# Fitting a nanobody to a phage integrase SAM-like domain

The target is a phage integrase SAM-like domain-containing protein from Flavobacterium saccharophilum. The site combines aromatic-rich strands with helices carrying both positive and negative charges, so a binder has to cover greasy surface while accommodating the polar groups around it. All structures and binding outcomes here are computed, and none comes from an assay.

Target sequence: MPSILKIYFYLKSEKVNRKDESPVYARLWHEQNSITIATGQYISKERWDFTDKLRTALRIGKEKELRKSLDNFELEIKNIFYGSFFRGHDFSLTKLKNEFIGKKNKERNHCSIDSANQY

Starting nanobody: QVQLVESGGGLVQAGDSLRLSCAASGRTFFVVFLGWFRQALGKEREFVAVINVLNDRTYYTDSVKGRFTISRDNAKNTVYLQMNSLKPEDTAVYYCARREGGGWGSPYGPEKYDYWGQGTQVTVSS

Computed backbone of the complex, before any changes:
């Protein structure tokens, strides 16, 4: 593959919900272009700073689930980027984002334990 | 293609101040962390201070908190380290470092940094 997609997850710490948590965003780069996608995940600044020390930084169940969610996010994005969707299409980060969001919407509509089922 | 050039090092007395500069050239995208590591004689390279360019958050090693300040000038592609109240223990070669995207994680480990400058010597005499 001559072209590379890079992804980095970061906290938009200026946005804070009522639980003192900030949203996790993904920055995607392809060559000189970039785009930002909300992950839908939230965590406090304190816990975010603690999460990444080697592979042992995540020590409680909620933060282990965050790691799994971000790993799945990255896998899905890369599967679209390297997969057949761009066969016969011009690539853009906007098209990549739109396809990813479309897949997430289909997954949410199919899932029997979404927020409508209450937790 | 990415080059980092440090300047501002030198010989100073304990209690003095110095300001290090790191001018970056080449590709401006993919960058996540910019900042400074140092290596004293006979020791391993250690984290000093970095800034996350995506959210402007700064990180400092404990021994420099309150004395050192990292900043950057986006227009000039330059990161600065203001070093106040210098101590002989701050004597080291100071390296500018750049970490690019890929995954997530803390800024502290030098092994995660993709580009390094040549270093500038800071010597603090008592």
């Amino acid at each position: 593959m001559p072209s590379i997609l890079k992804i980095y997850f970061y906290l938009k710490s200026e946005k804070v919900n009522r639980k003192d948590e900030s949203p996790v965003y993904a920055r995607l780069w392809h060559e000189q272009n970039s785009i930002t996608i909300a992950t839908g995940q939230y965590i406090s600044k304190e816990r975010w700073d603690f999460t990444d020390k080697l592979r042992t930084a995540l020590r409680i169940g909620k933060e282990k689930e965050l790691r799994k969610s971000l790993d799945n996010f990255e896998l899905e994005i890369k599967n679209i980027f390297y997969g057949s969707f761009f066969r016969g299409h011009d690539f853009s980060l906007t098209k990549l984002k739109n396809e990813f969001i479309g897949k997430k919407n289909k997954e949410r509509n199919h899932c029997s334990i979404d927020s409508a089922n209450q937790y | 293609q990415v080059q980092l050039v440090e300047s501002g090092g030198g010989l100073v007395q304990a209690g003095d101040s110095l300001r290090l500069s790191c001018a970056a050239s080449g590709r401006t995208f993919f960058v996540v962390f910019l900042g400074w590591f140092r290596q004293a004689l006979g020791k391993e390279r250690e984290f000093v201070a970095v800034i996350n360019v995506l959210n402007d958050r700064t990180y400092y090693t404990d021994s420099v908190k309150g004395r050192f300040t990292i900043s950057r000038d986006n227009a000039k592609n330059t990161v600065y380290l203001q070093m106040n109240s210098l101590k002989p223990e701050d004597t080291a070669v100071y390296y500018c470092a750049r970490r690019e995207g890929g995954g997530w994680g803390s800024p502290y480990g030098p092994e995660k940094y993709d580009y390094w400058g040549q270093g500038t010597q800071v010597t603090v005499s008592s």

Numbering is sequential along each chain, with no antibody scheme. Initially, the binder's CDR1 and CDR2 lie against the target's Y8, Y10 and W29, while CDR3 runs along a strand and reaches the helices. Each mutant is compared with the parent sequence, the best design so far.

## S106G

The model predicts that S106G enhances binding. In CDR3, serine hydrogen-bonds to target D52 through both backbone and side chain, while glycine keeps only the backbone bond. Binder G103 also loses its strand hydrogen bonds. Lost contacts don't explain a gain, but the loop may benefit from glycine's freedom. This becomes the parent sequence.

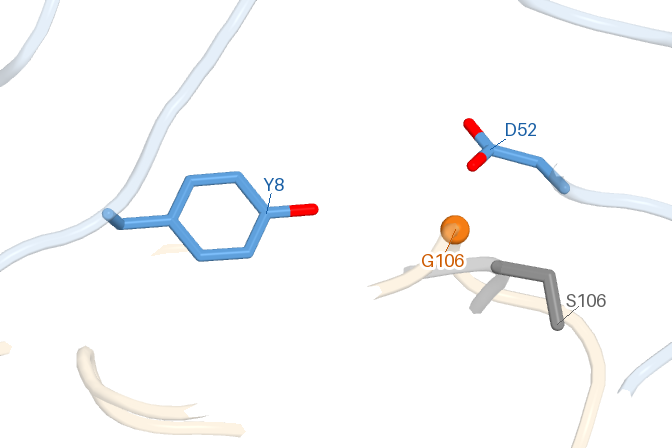
S106G near target Y8 and D52, with the old side chain gray, the new one orange and target residues blue. The close-ups each come from a single predicted structure, whose polar contacts are dashed; the description keeps to bonds found in a majority of the models.

## F30G and V32I

This mutant is predicted to perform far worse than the parent sequence. In CDR1, F30 rests against target K6 and W29, and V32 against Y8 and W29. The mutant has no reliable docking position, so neither edit can be singled out.

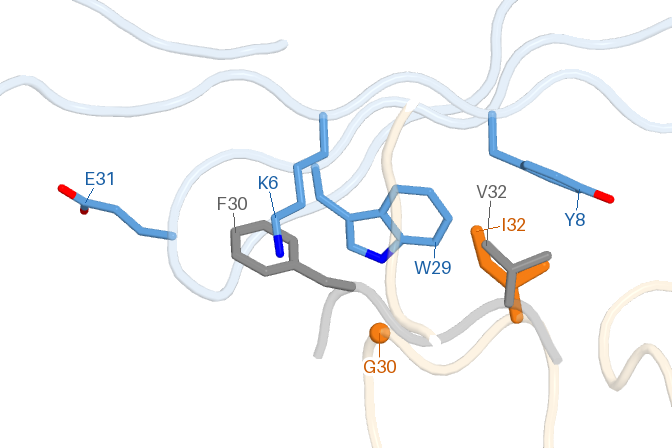
F30G and V32I with target K6, Y8, W29 and E31.

## G101V

The predicted binding call for G101V is a large loss. This CDR3 glycine only grazes target K6, I7, Y8 and W29, yet with valine the model cannot settle on a complex. A branched side chain may crowd the loop or restrict its backbone.

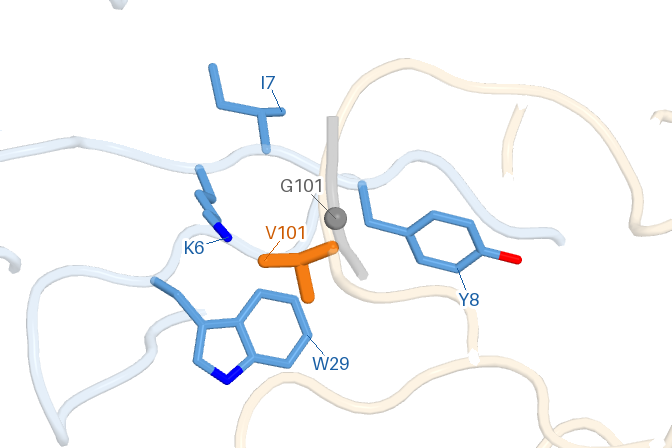
G101V beside target K6, I7, Y8 and W29.

## V32N and G109W

Together these edits are expected to diminish binding sharply. Polar N32 largely gives up valine's contact with the target's Y8 and W29 rings. In CDR3, W109 adds contacts with target K53, L54 and R55, but binder N55 loses its hold on Y10 and L11. The new surface apparently doesn't repay those losses.

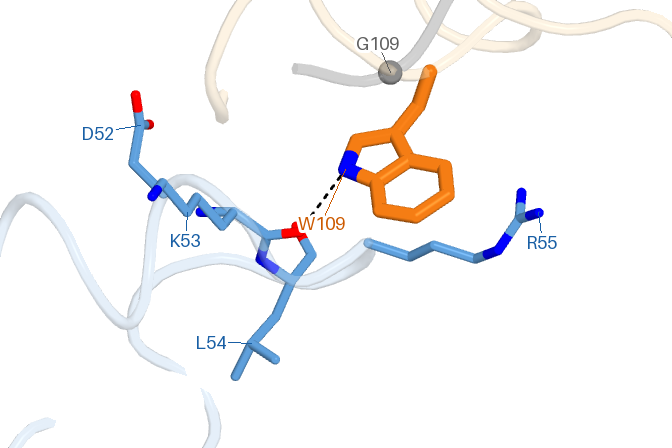
G109W with target D52, K53, L54 and R55.

## R57D and W104R

In the model, this mutant outperforms the parent sequence. In CDR2, R57 pairs with target D49 but sits near the like-charged K45. Aspartate instead forms a salt bridge with K45 and a hydrogen bond to S13. At binder position 104, tryptophan's contacts with target W48, R67 and L70 give way to arginine's contact with F9 and salt bridges to D71 and E74, close to positive R67. Either edit could be responsible, and both carry forward.

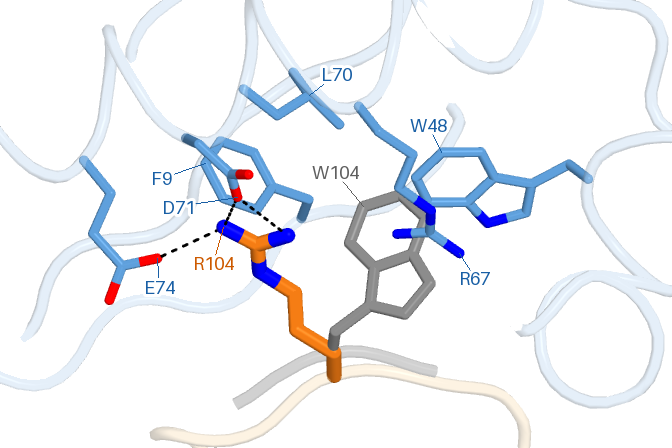
W104R among target F9, W48, R67, L70, D71 and E74.

## N55D

For N55D, the computed result is a large loss. This CDR2 asparagine lies against target Y10 and hydrogen-bonds to the L11 backbone, whereas aspartate hardly engages either. The shapes are similar, so the missing amide donor or the added charge is the likely problem.

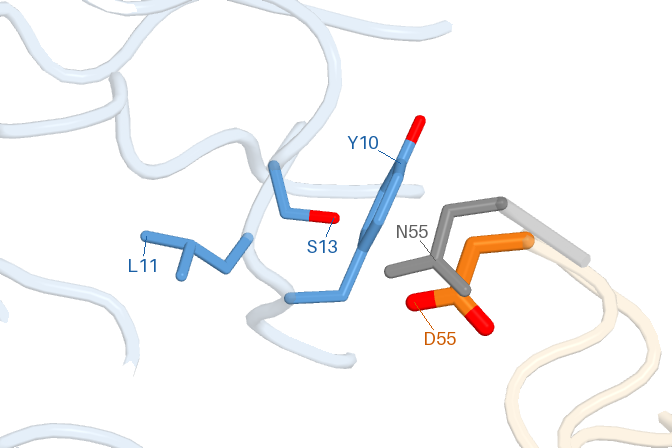
N55D near target Y10, L11 and S13.

## F33L and E100D

The model predicts much weaker binding for this pair. Leucine in CDR1 scarcely reaches target Y8, and the shorter aspartate in CDR3 loses glutamate's salt bridge to K6. Binder G105 also loses its bond to Y8, although F29 gains contacts. Both edits shorten a side chain, and either could account for the drop.

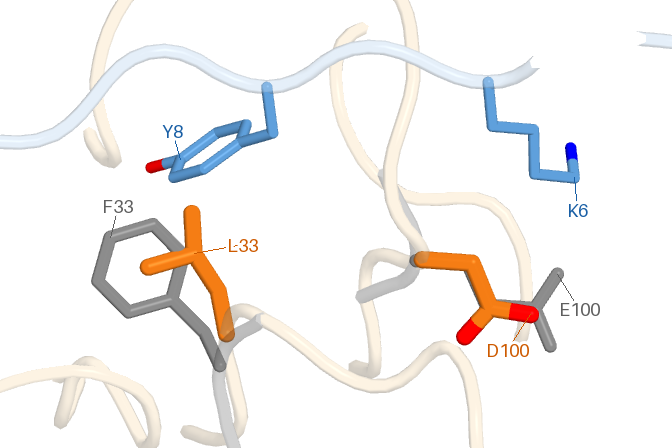
F33L and E100D with target K6 and Y8.

## F30N and V32I

This combination is predicted to beat the parent sequence and replaces it. N30 keeps contact with target W29 but releases K6, while I32 still covers Y8 and W29, perhaps more fully with its extra carbon. Since isoleucine is tolerated here, glycine becomes the suspect in the earlier F30G pairing, though the background has changed.

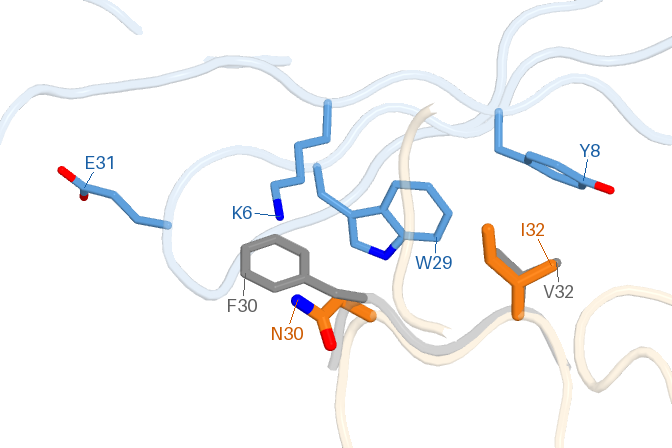
F30N and V32I beside target K6, Y8, W29 and E31.

## I32M and G101A

The binding prediction here is a steep loss. I32's contacts with target Y8 and W29 give way to no dependable pose. The result echoes G101V, suggesting that binder position 101 may not accept even a methyl group, but methionine could also be responsible.

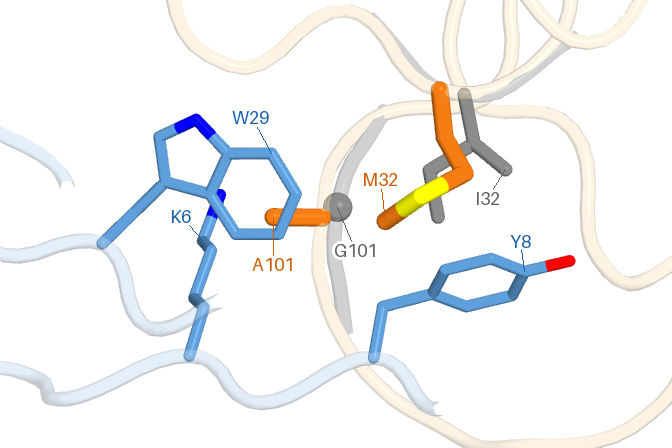
I32M and G101A near target K6, Y8 and W29.

## I32F and G105S

These edits are predicted to weaken binding greatly, and again the model finds no convincing complex. Both positions meet target Y8 in the parent sequence, I32 through its side chain and CDR3's G105 through a backbone hydrogen bond. Added bulk at either could disturb that fit.

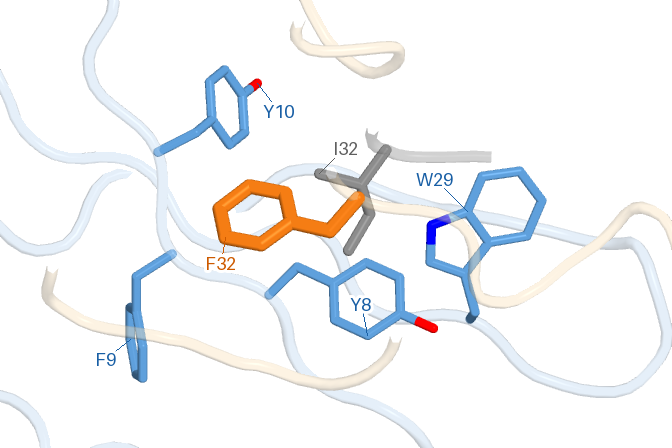
I32F with target Y8, F9, Y10 and W29.

## N55L and R104W

This mutant fares far worse than the parent sequence in the prediction. Leucine still touches target Y10, but its side chain cannot hydrogen-bond to L11, and binder D57 loses its bridge to K45. W104 trades the D71 and E74 salt bridges for broad contact with target F9, W48, L58, R67 and L70.

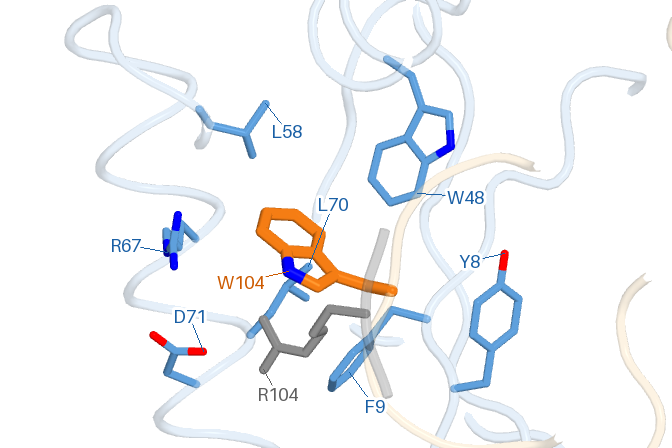
R104W among target Y8, F9, W48, L58, R67, L70 and D71.

## R104W

Alone, R104W is a predicted gain and joins the parent sequence. The indole lies against target F9, A57, L58, R67 and L70, and covering that mostly hydrophobic patch seems worth more than two salt bridges. This points to N55L as the liability in the previous mutant, and suggests that R57D drove the earlier gain.

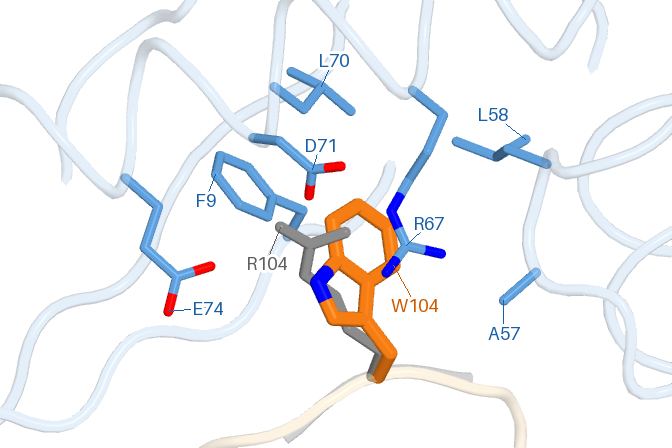
R104W with target F9, A57, L58, R67, L70, D71 and E74.

## G106T

G106T is predicted to reduce binding severely. Threonine adds a side-chain hydrogen bond to target D52, as serine had. However, binder W104 loses target A57 and L58, and N55 loses Y10. The local bond seems to come at the expense of fit elsewhere.

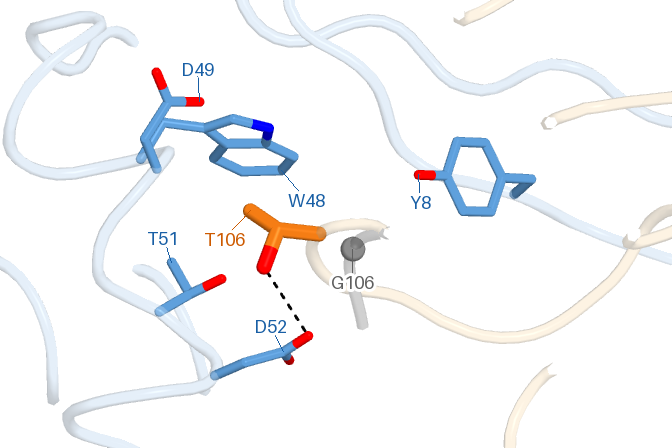
G106T near target Y8, W48, D49, T51 and D52.

## F29T

F29T is predicted to perform about on par with the parent sequence, which stays unchanged. The CDR1 phenylalanine touches target E31 and Q32, while threonine only brushes Q32. A ring against this polar loop apparently contributes little.

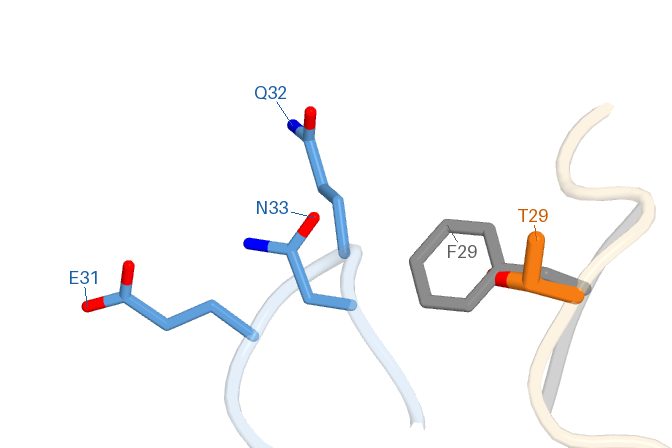
F29T beside target E31, Q32 and N33.

## G106R

The computed call for G106R is a large loss. Arginine keeps the backbone bond to target D52 and lies against D49 and D52, without forming a salt bridge. Meanwhile, binder W104, Y108 and E111 lose contacts with target A57, K53 and R55, respectively. A side chain here again appears to unsettle CDR3.

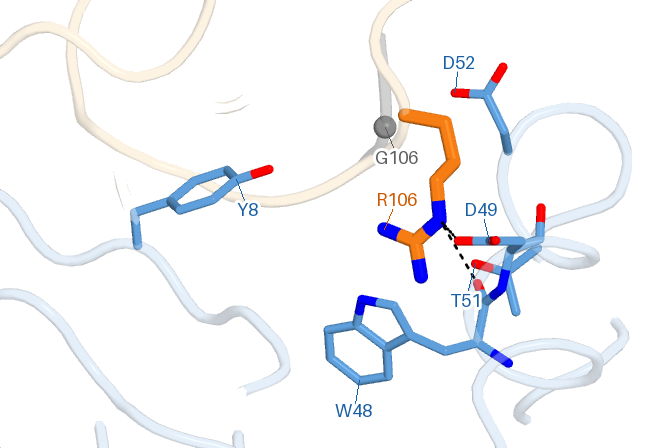
G106R with target Y8, W48, D49, T51 and D52.

## F33I and G109S

This pair is expected to bind much more weakly. Like leucine, I33 makes little contact with target Y8, while S109 stays as marginal to R55 as glycine was. Binder N55 and W104 also lose contacts. The missing ring is a plausible cause, but neither edit is tested alone.

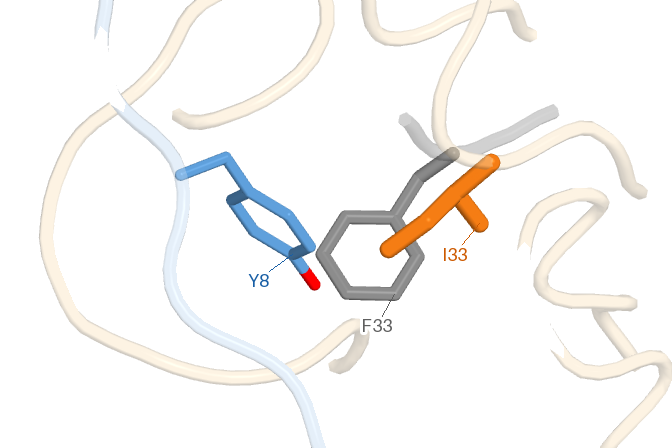
F33I next to target Y8.

## What this target wants

The best design overall comes from the lone R104W mutant and differs from the start by F30N, V32I, R57D and S106G. It is predicted to bind far better than the start, with a confidently modelled interface.

Final nanobody: QVQLVESGGGLVQAGDSLRLSCAASGRTFNVIFLGWFRQALGKEREFVAVINVLNDDTYYTDSVKGRFTISRDNAKNTVYLQMNSLKPEDTAVYYCARREGGGWGGPYGPEKYDYWGQGTQVTVSS

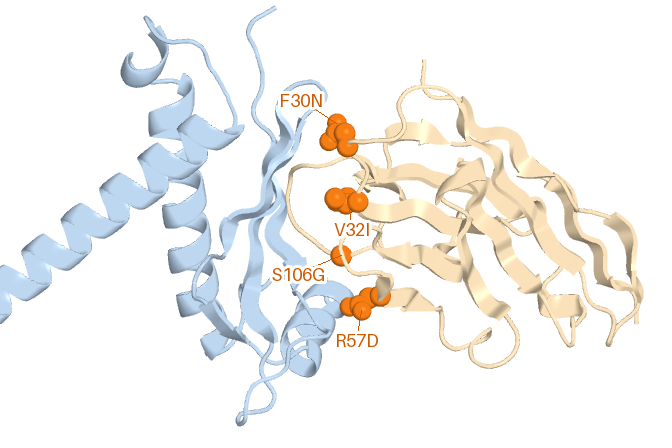
The final complex, with the target pale blue, the binder pale orange and side chains that differ from the start as orange spheres.

The predictions favor hydrophobic cover for two target patches: binder I32 and F33 at the Y8/W29 face, and W104 against F9, A57, L58 and L70. Binder L54 adds cover over target Y10 and W29, though it was never varied. In the model, CDR2 also does best with a neutral amide at 55 for the target's L11 backbone and an acid at 57 for K45 and S13. Binder position 30 accepts asparagine, and 29 can do without its ring.

In CDR3, the predictions favor glycine at 101 and 106 and, on the weaker evidence of paired edits, at 105 and 109. They argue against adding bulk there just to gain a contact, replacing N55 with an acid or a hydrophobe, or giving up the aromatic ring at 33.